# A minibinder against thioredoxin, one side chain at a time

Our target was thioredoxin from Fibrobacterota, possibly a single domain of the full protein: MAALNLTAESFDKVISSGQLVLVDFWATWCRPCMMMGPVIEDLSNEFDGRAIIAKINVDDEGVSDICARFGITNIPNMKLFKNGVEVGNVVGAVPKNTLKNAIENNL

Our starting point was a minibinder of 77 residues: SLEEALRRRRLIIEEIKKLYEEVEDPEFKKFLKKWLKSLKDVSNRLFDQALDEFFEFVEEEFPEHVHLVNKIREIAQ

The site on the target combined loop residues W29, V58, D59 and I72 through I75 with helical residues R31, P32, S64, C67 and A68. The starting binder met it mainly through its third helix. Binder residues W35, V42, L46, Q49, A50 and E53 gathered around the target's W29, while E53, E56 and E60 formed salt bridges with the target's R31.

Each design made one substitution in the current lead, meaning the best sequence up to that point, and was compared with it. All the structures and outcomes were computed, with effects on binding inferred from scoring predicted complexes rather than from measurement.

## The third helix against the target's loops

We began with Q49L. The binder's glutamine lay against the target's W29, N74 and I75, and made a hydrogen bond to the backbone of I75. The design was inferior to the start by the score, and the binder could no longer be placed reliably on the target. Leucine's side chain cannot form hydrogen bonds, so losing the link to the backbone was a plausible cause, though there was no trustworthy structure to confirm it.

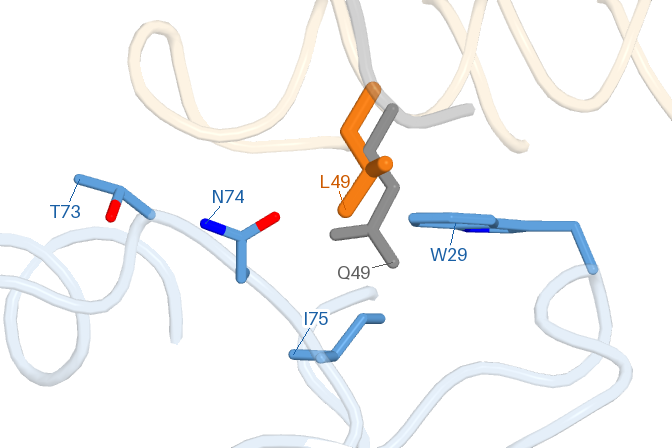
Q49L is shown with the old side chain in gray, the new one in orange, and target residues W29, T73, N74 and I75 in blue. The close-ups each come from a single predicted structure, whose polar contacts are dashed; a bond that most other predictions lack is treated as absent in the text.

Next door, A50V enlarged a binder alanine that rested on the target's W29. By the score, this design was also inferior, and its position on the target was uncertain. Valine branches close to the backbone and suits a helix less well than alanine, so it may have crowded the tryptophan or unsettled the helix.

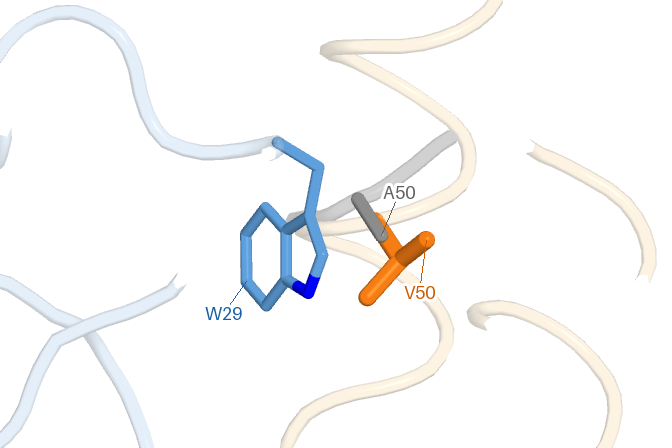
A50V is shown beside the target's W29.

L46I changed the shape of a binder residue that reached across the target's W29, V58, T73, N74 and I75. The result was inferior by the score, again without a dependable model of the complex. Leucine and isoleucine have the same atoms, which suggested that the position of the branch mattered.

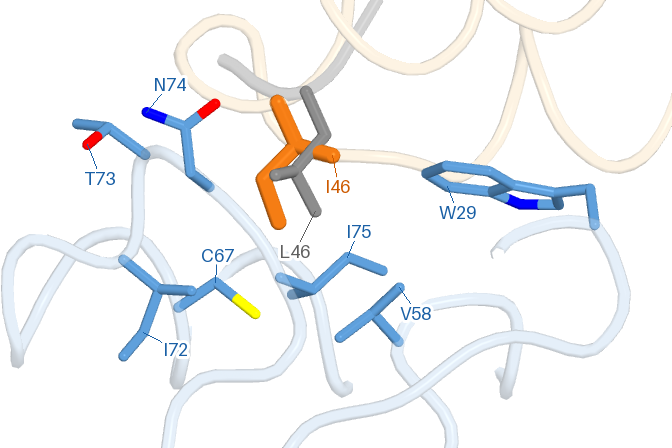
L46I is shown among target residues W29, V58, C67 and I72 through I75.

R45I put a hydrophobic side chain in place of a binder arginine that leaned on the target's A68. It came out about level by the score, so the starting sequence remained the current lead. The isoleucine touched both A68 and T73, and the binder's Q49 gained a hydrogen bond to the target's N74. Those added contacts brought no evident net benefit.

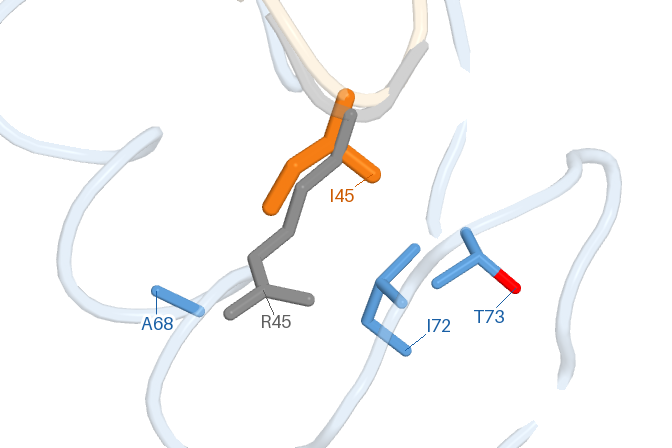
R45I is shown near the target's A68, I72 and T73.

## The second helix and the target's D59

D41K reversed a charge at the end of the binder's second helix, where the aspartate only grazed the target's D59. This design was far superior by the score and became the current lead. The lysine settled against D59, and the hydrogen bond from the binder's Q49 to the target's N74 appeared here too.

That bond had accompanied R45I with no gain, so the likelier explanation was electrostatic. A negative charge beside the target's aspartate had given way to a positive one, which could have turned repulsion into attraction even though no salt bridge was modelled.

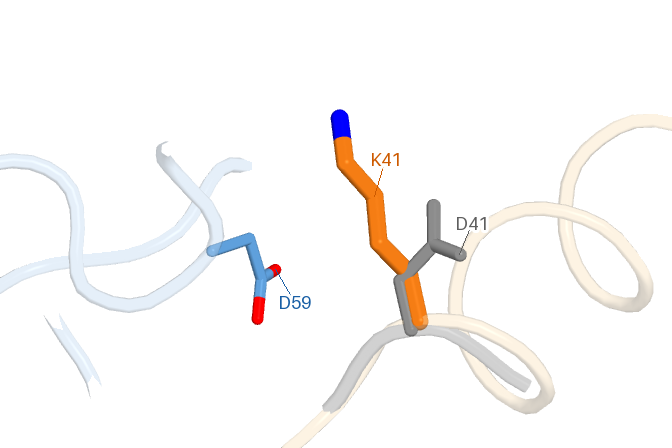
D41K is shown next to the target's D59.

## Around the target's R31

With K41 carried forward, E60D shortened a third-helix glutamate that formed a salt bridge with the target's R31. The design was superior by the score and took over as the current lead. Aspartate kept the same salt bridge, so the contacts alone did not explain the gain. Perhaps the shorter side chain held its charge in a better position, or gave up less freedom of movement on pairing.

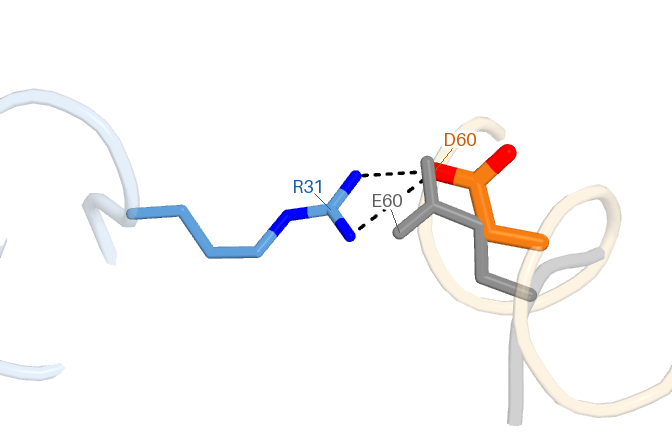
E60D is shown with the target's R31.

On that background, E53N replaced a binder glutamate that both lay against the target's W29 and paired with R31. By the score, it was far inferior. The asparagine still touched W29, but the salt bridge was gone. Being neutral and shorter, it apparently could not supply the charge and reach that had let glutamate serve both neighbors.

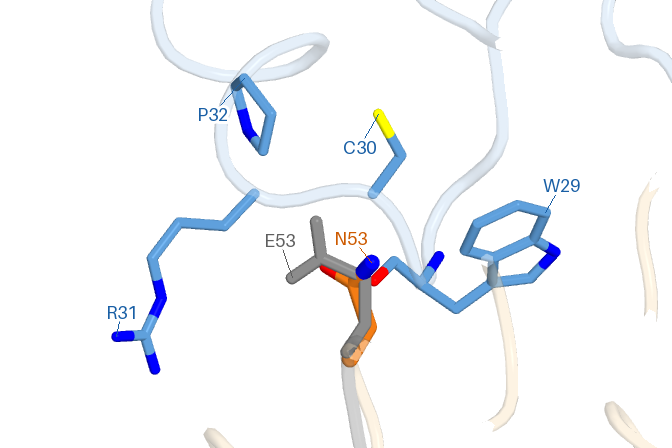
E53N is shown with target residues W29, C30, R31 and P32.

F57E exchanged a binder phenylalanine, which rested against the target's R31, for an acid. This proved superior by the score, and the current lead now carried D41K+E60D+F57E. The glutamate made only glancing contact with R31, so the gain came with less direct contact at this position. Extra negative charge near the arginine was one possible reason, and removal of a bulky ring was another. This design alone could not separate them.

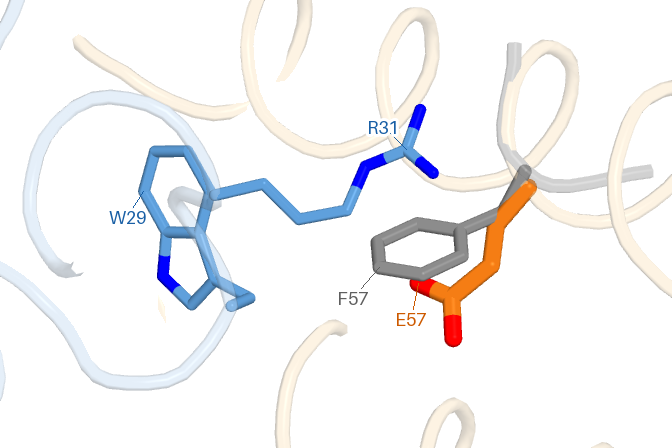
F57E is shown near the target's W29 and R31.

## The target's W29 and the surface beside it

A50F placed an aromatic ring where the binder's alanine met the target's W29. The design was far inferior to the current lead by the score. Phenylalanine still contacted W29, but found no new partner. Aromatic rings often pair well with tryptophan, yet this result and the earlier valine suggested a tight space, where a small residue let the helix approach closely.

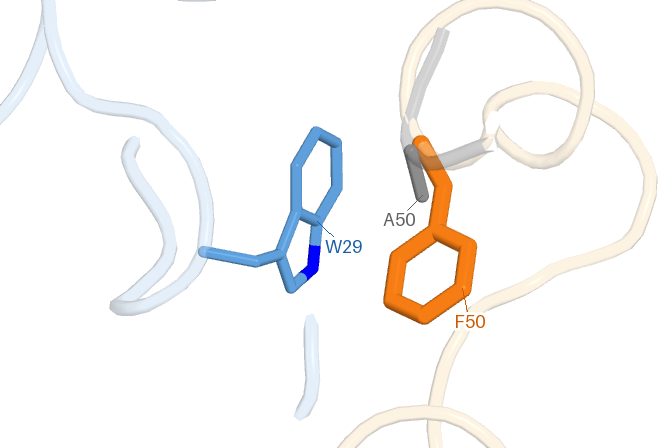
A50F is shown against the target's W29.

E53N was then made again, this time with E57 present in the binder. As before, the original glutamate touched the target's W29 and formed a salt bridge with R31. The outcome was inferior by the score. Asparagine once more kept the tryptophan contact and lost the bridge, so an acid one helical turn away did not seem able to stand in for E53.

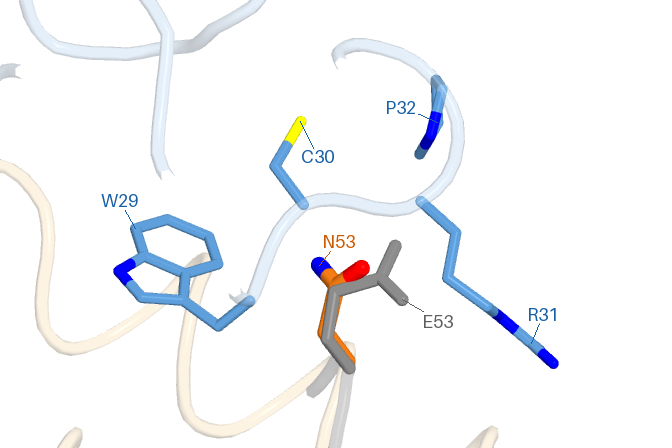
E53N, in the binder carrying E57, is shown with the target's W29, C30, R31 and P32.

L46I also returned, now in the current lead, where the binder's leucine still spanned the target's W29, V58, T73, N74 and I75. This time the design was far inferior by the score. Isoleucine kept W29, V58 and T73 and picked up I72, but lost N74 and I75. Elsewhere, the binder's K41 came away from the target's D59. Moving the branch toward the backbone probably changed how the helix sat, with effects beyond the substituted position.

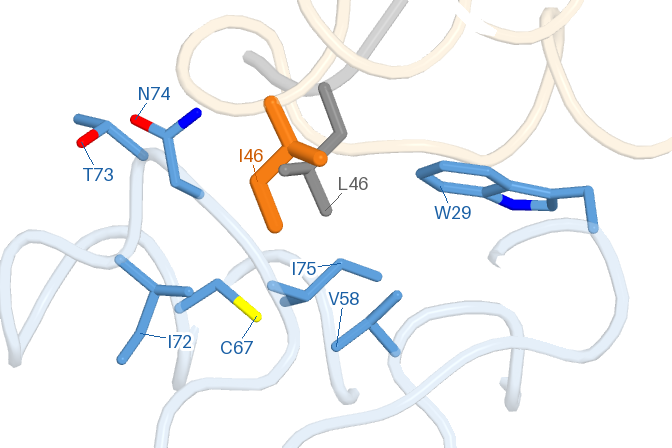
L46I is shown with the target's W29, V58, C67, I72, T73, N74 and I75.

R45L put leucine in place of the binder arginine beside the target's A68. By the score there was little to choose between this design and the current lead, which stayed. Like isoleucine before it, leucine kept A68 and added T73. Position 45 therefore seemed tolerant, with neither its positive charge nor extra hydrophobic contact deciding the result.

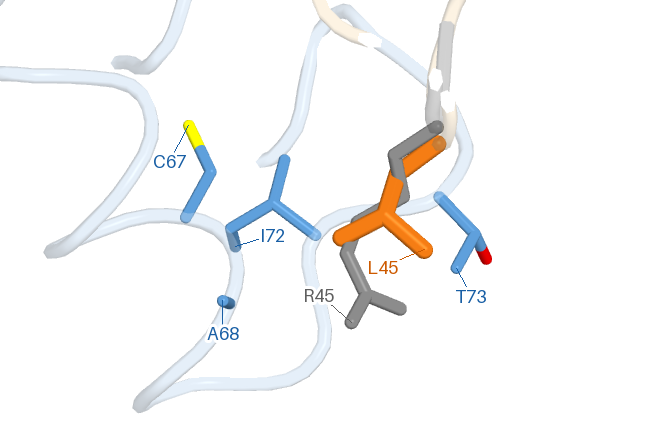
R45L is shown beside target residues C67, A68, I72 and T73.

A50E introduced a charge at the binder alanine facing the target's W29. It was far inferior by the score, and the prediction gave no reliable arrangement of the two proteins. Pressing a carboxylate against the tryptophan would probably cost both space and hydration. Valine, phenylalanine and glutamate differ widely in chemistry, so their greater size was the simplest shared explanation.

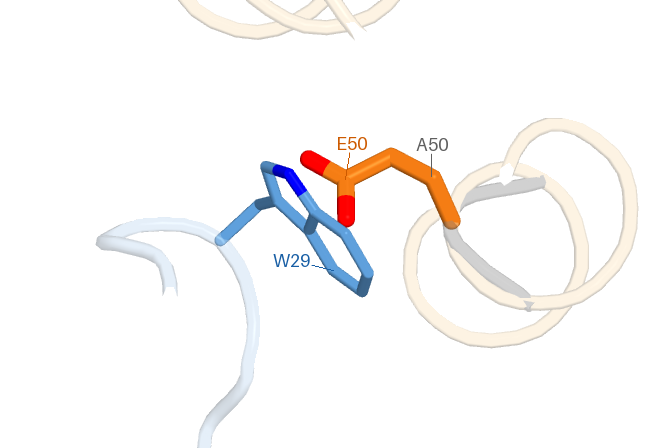
A50E is shown by the target's W29, with the variant laid onto the pose of the earlier design.

Over on the second helix, S38T added a methyl group to a binder serine that touched the target's W29 in the current lead. The design was comparable by the score and was not carried forward. Threonine maintained the W29 contact, while the binder's E57 made fuller contact with the target's R31. This side of the tryptophan apparently had room for a small addition, but offered no reward for it.

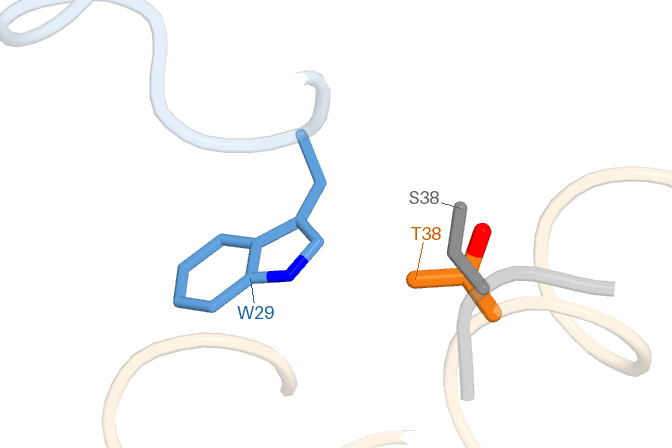
S38T is shown alongside the target's W29.

## The third helix opposite R31

E53V put a small hydrophobic residue in place of the binder glutamate that engaged the target's W29 and R31. The score marked it as far inferior. Valine stayed against W29 without the salt bridge, and a new contact between the binder's S43 and the target's S64 did not make up the difference. Polar and nonpolar replacements had now both kept W29 and fallen behind, which pointed to the pairing with R31 as what set glutamate apart.

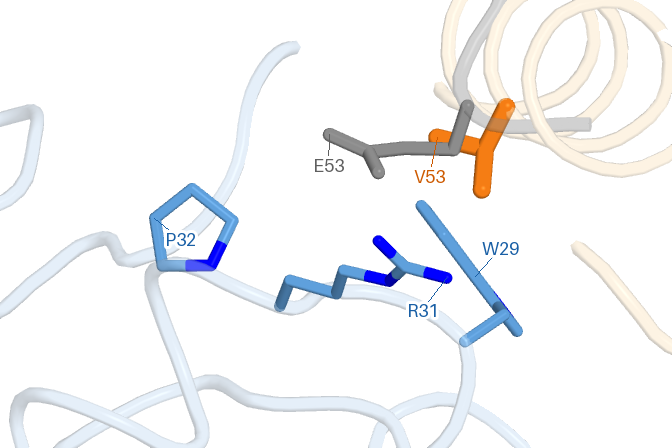
E53V is shown with target residues W29, R31 and P32.

E57M replaced the binder glutamate that just brushed the target's R31 with a flexible, uncharged side chain. The result was essentially a tie by the score, and E57 stayed. Methionine lay against R31, much as the original phenylalanine had. Since a neutral residue did as well as the acid, the earlier gain from F57E probably owed more to removing the rigid ring than to adding charge.

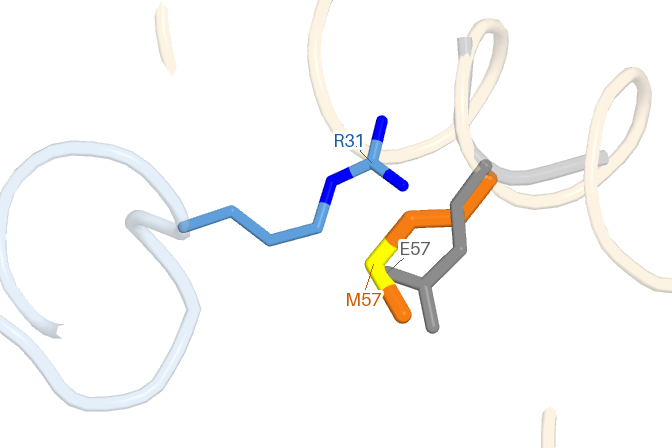
E57M is shown next to the target's R31.

D60Y swapped the binder aspartate, which formed a salt bridge with the target's R31, for a large aromatic residue. This design was inferior by the score. Tyrosine found no consistent contact with the target, and the binder's E53 lost its own bridge to R31 as well. One reading was that D60 helped hold the arginine where E53 could reach it, although tyrosine's bulk might also have interfered.

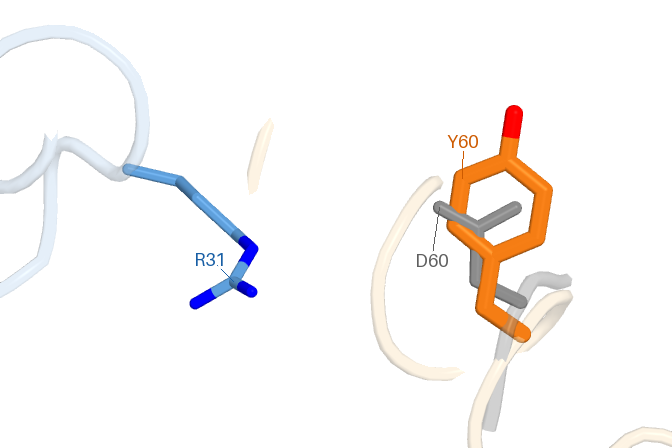
D60Y is shown with the target's R31.

D60N removed the charge from that same bridging aspartate while nearly preserving its size and shape. It too was inferior by the score. Asparagine only skimmed the target's R31, and the bridge from the binder's E53 again disappeared. Bulk could hardly explain this result, which strengthened the inference that the acids at 53 and 60 worked together to position the arginine.

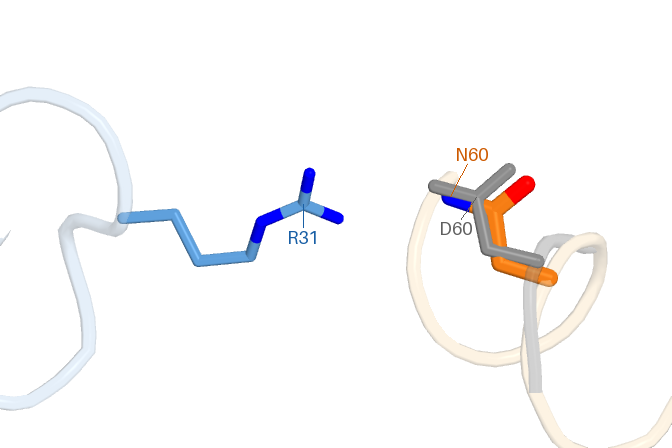
D60N is shown beside the target's R31.

## The interface as a whole

The best design overall carried D41K+E60D+F57E: SLEEALRRRRLIIEEIKKLYEEVEDPEFKKFLKKWLKSLKKVSNRLFDQALDEFFEEVEDEFPEHVHLVNKIREIAQ

It was far superior to the start by the score, and its interface was predicted with confidence.

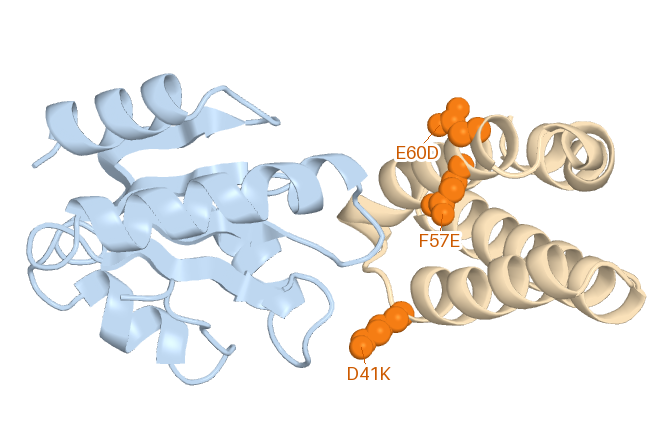
The whole final complex is shown with the target in pale blue, the binder in pale orange, and the side chains that differ from the start as orange spheres.

So what did this target want from a binder? Around the target's W29 and the neighboring loops, the predictions favored a close fit: leucine at binder position 46, a small alanine at 50, and glutamine at 49 with its hydrogen bond to the backbone of the target's I75. The binder's W35 and V42 also lined the tryptophan, but were never varied.

Around that core, the predictions favored complementary charge. They preferred lysine at binder position 41, beside the target's D59, and glutamate at 53 with aspartate at 60, facing the target's R31. The binder's E56 also paired with that arginine, though its contribution went untested. There was more freedom elsewhere in the binder, with serine or threonine at 38, arginine, isoleucine or leucine at 45, and glutamate or methionine at 57.

For predicted binding, the things to avoid were isoleucine at 46, leucine at 49, larger residues at 50, aspartate at 41, phenylalanine at 57, and any loss of the negative charge at 53 or 60.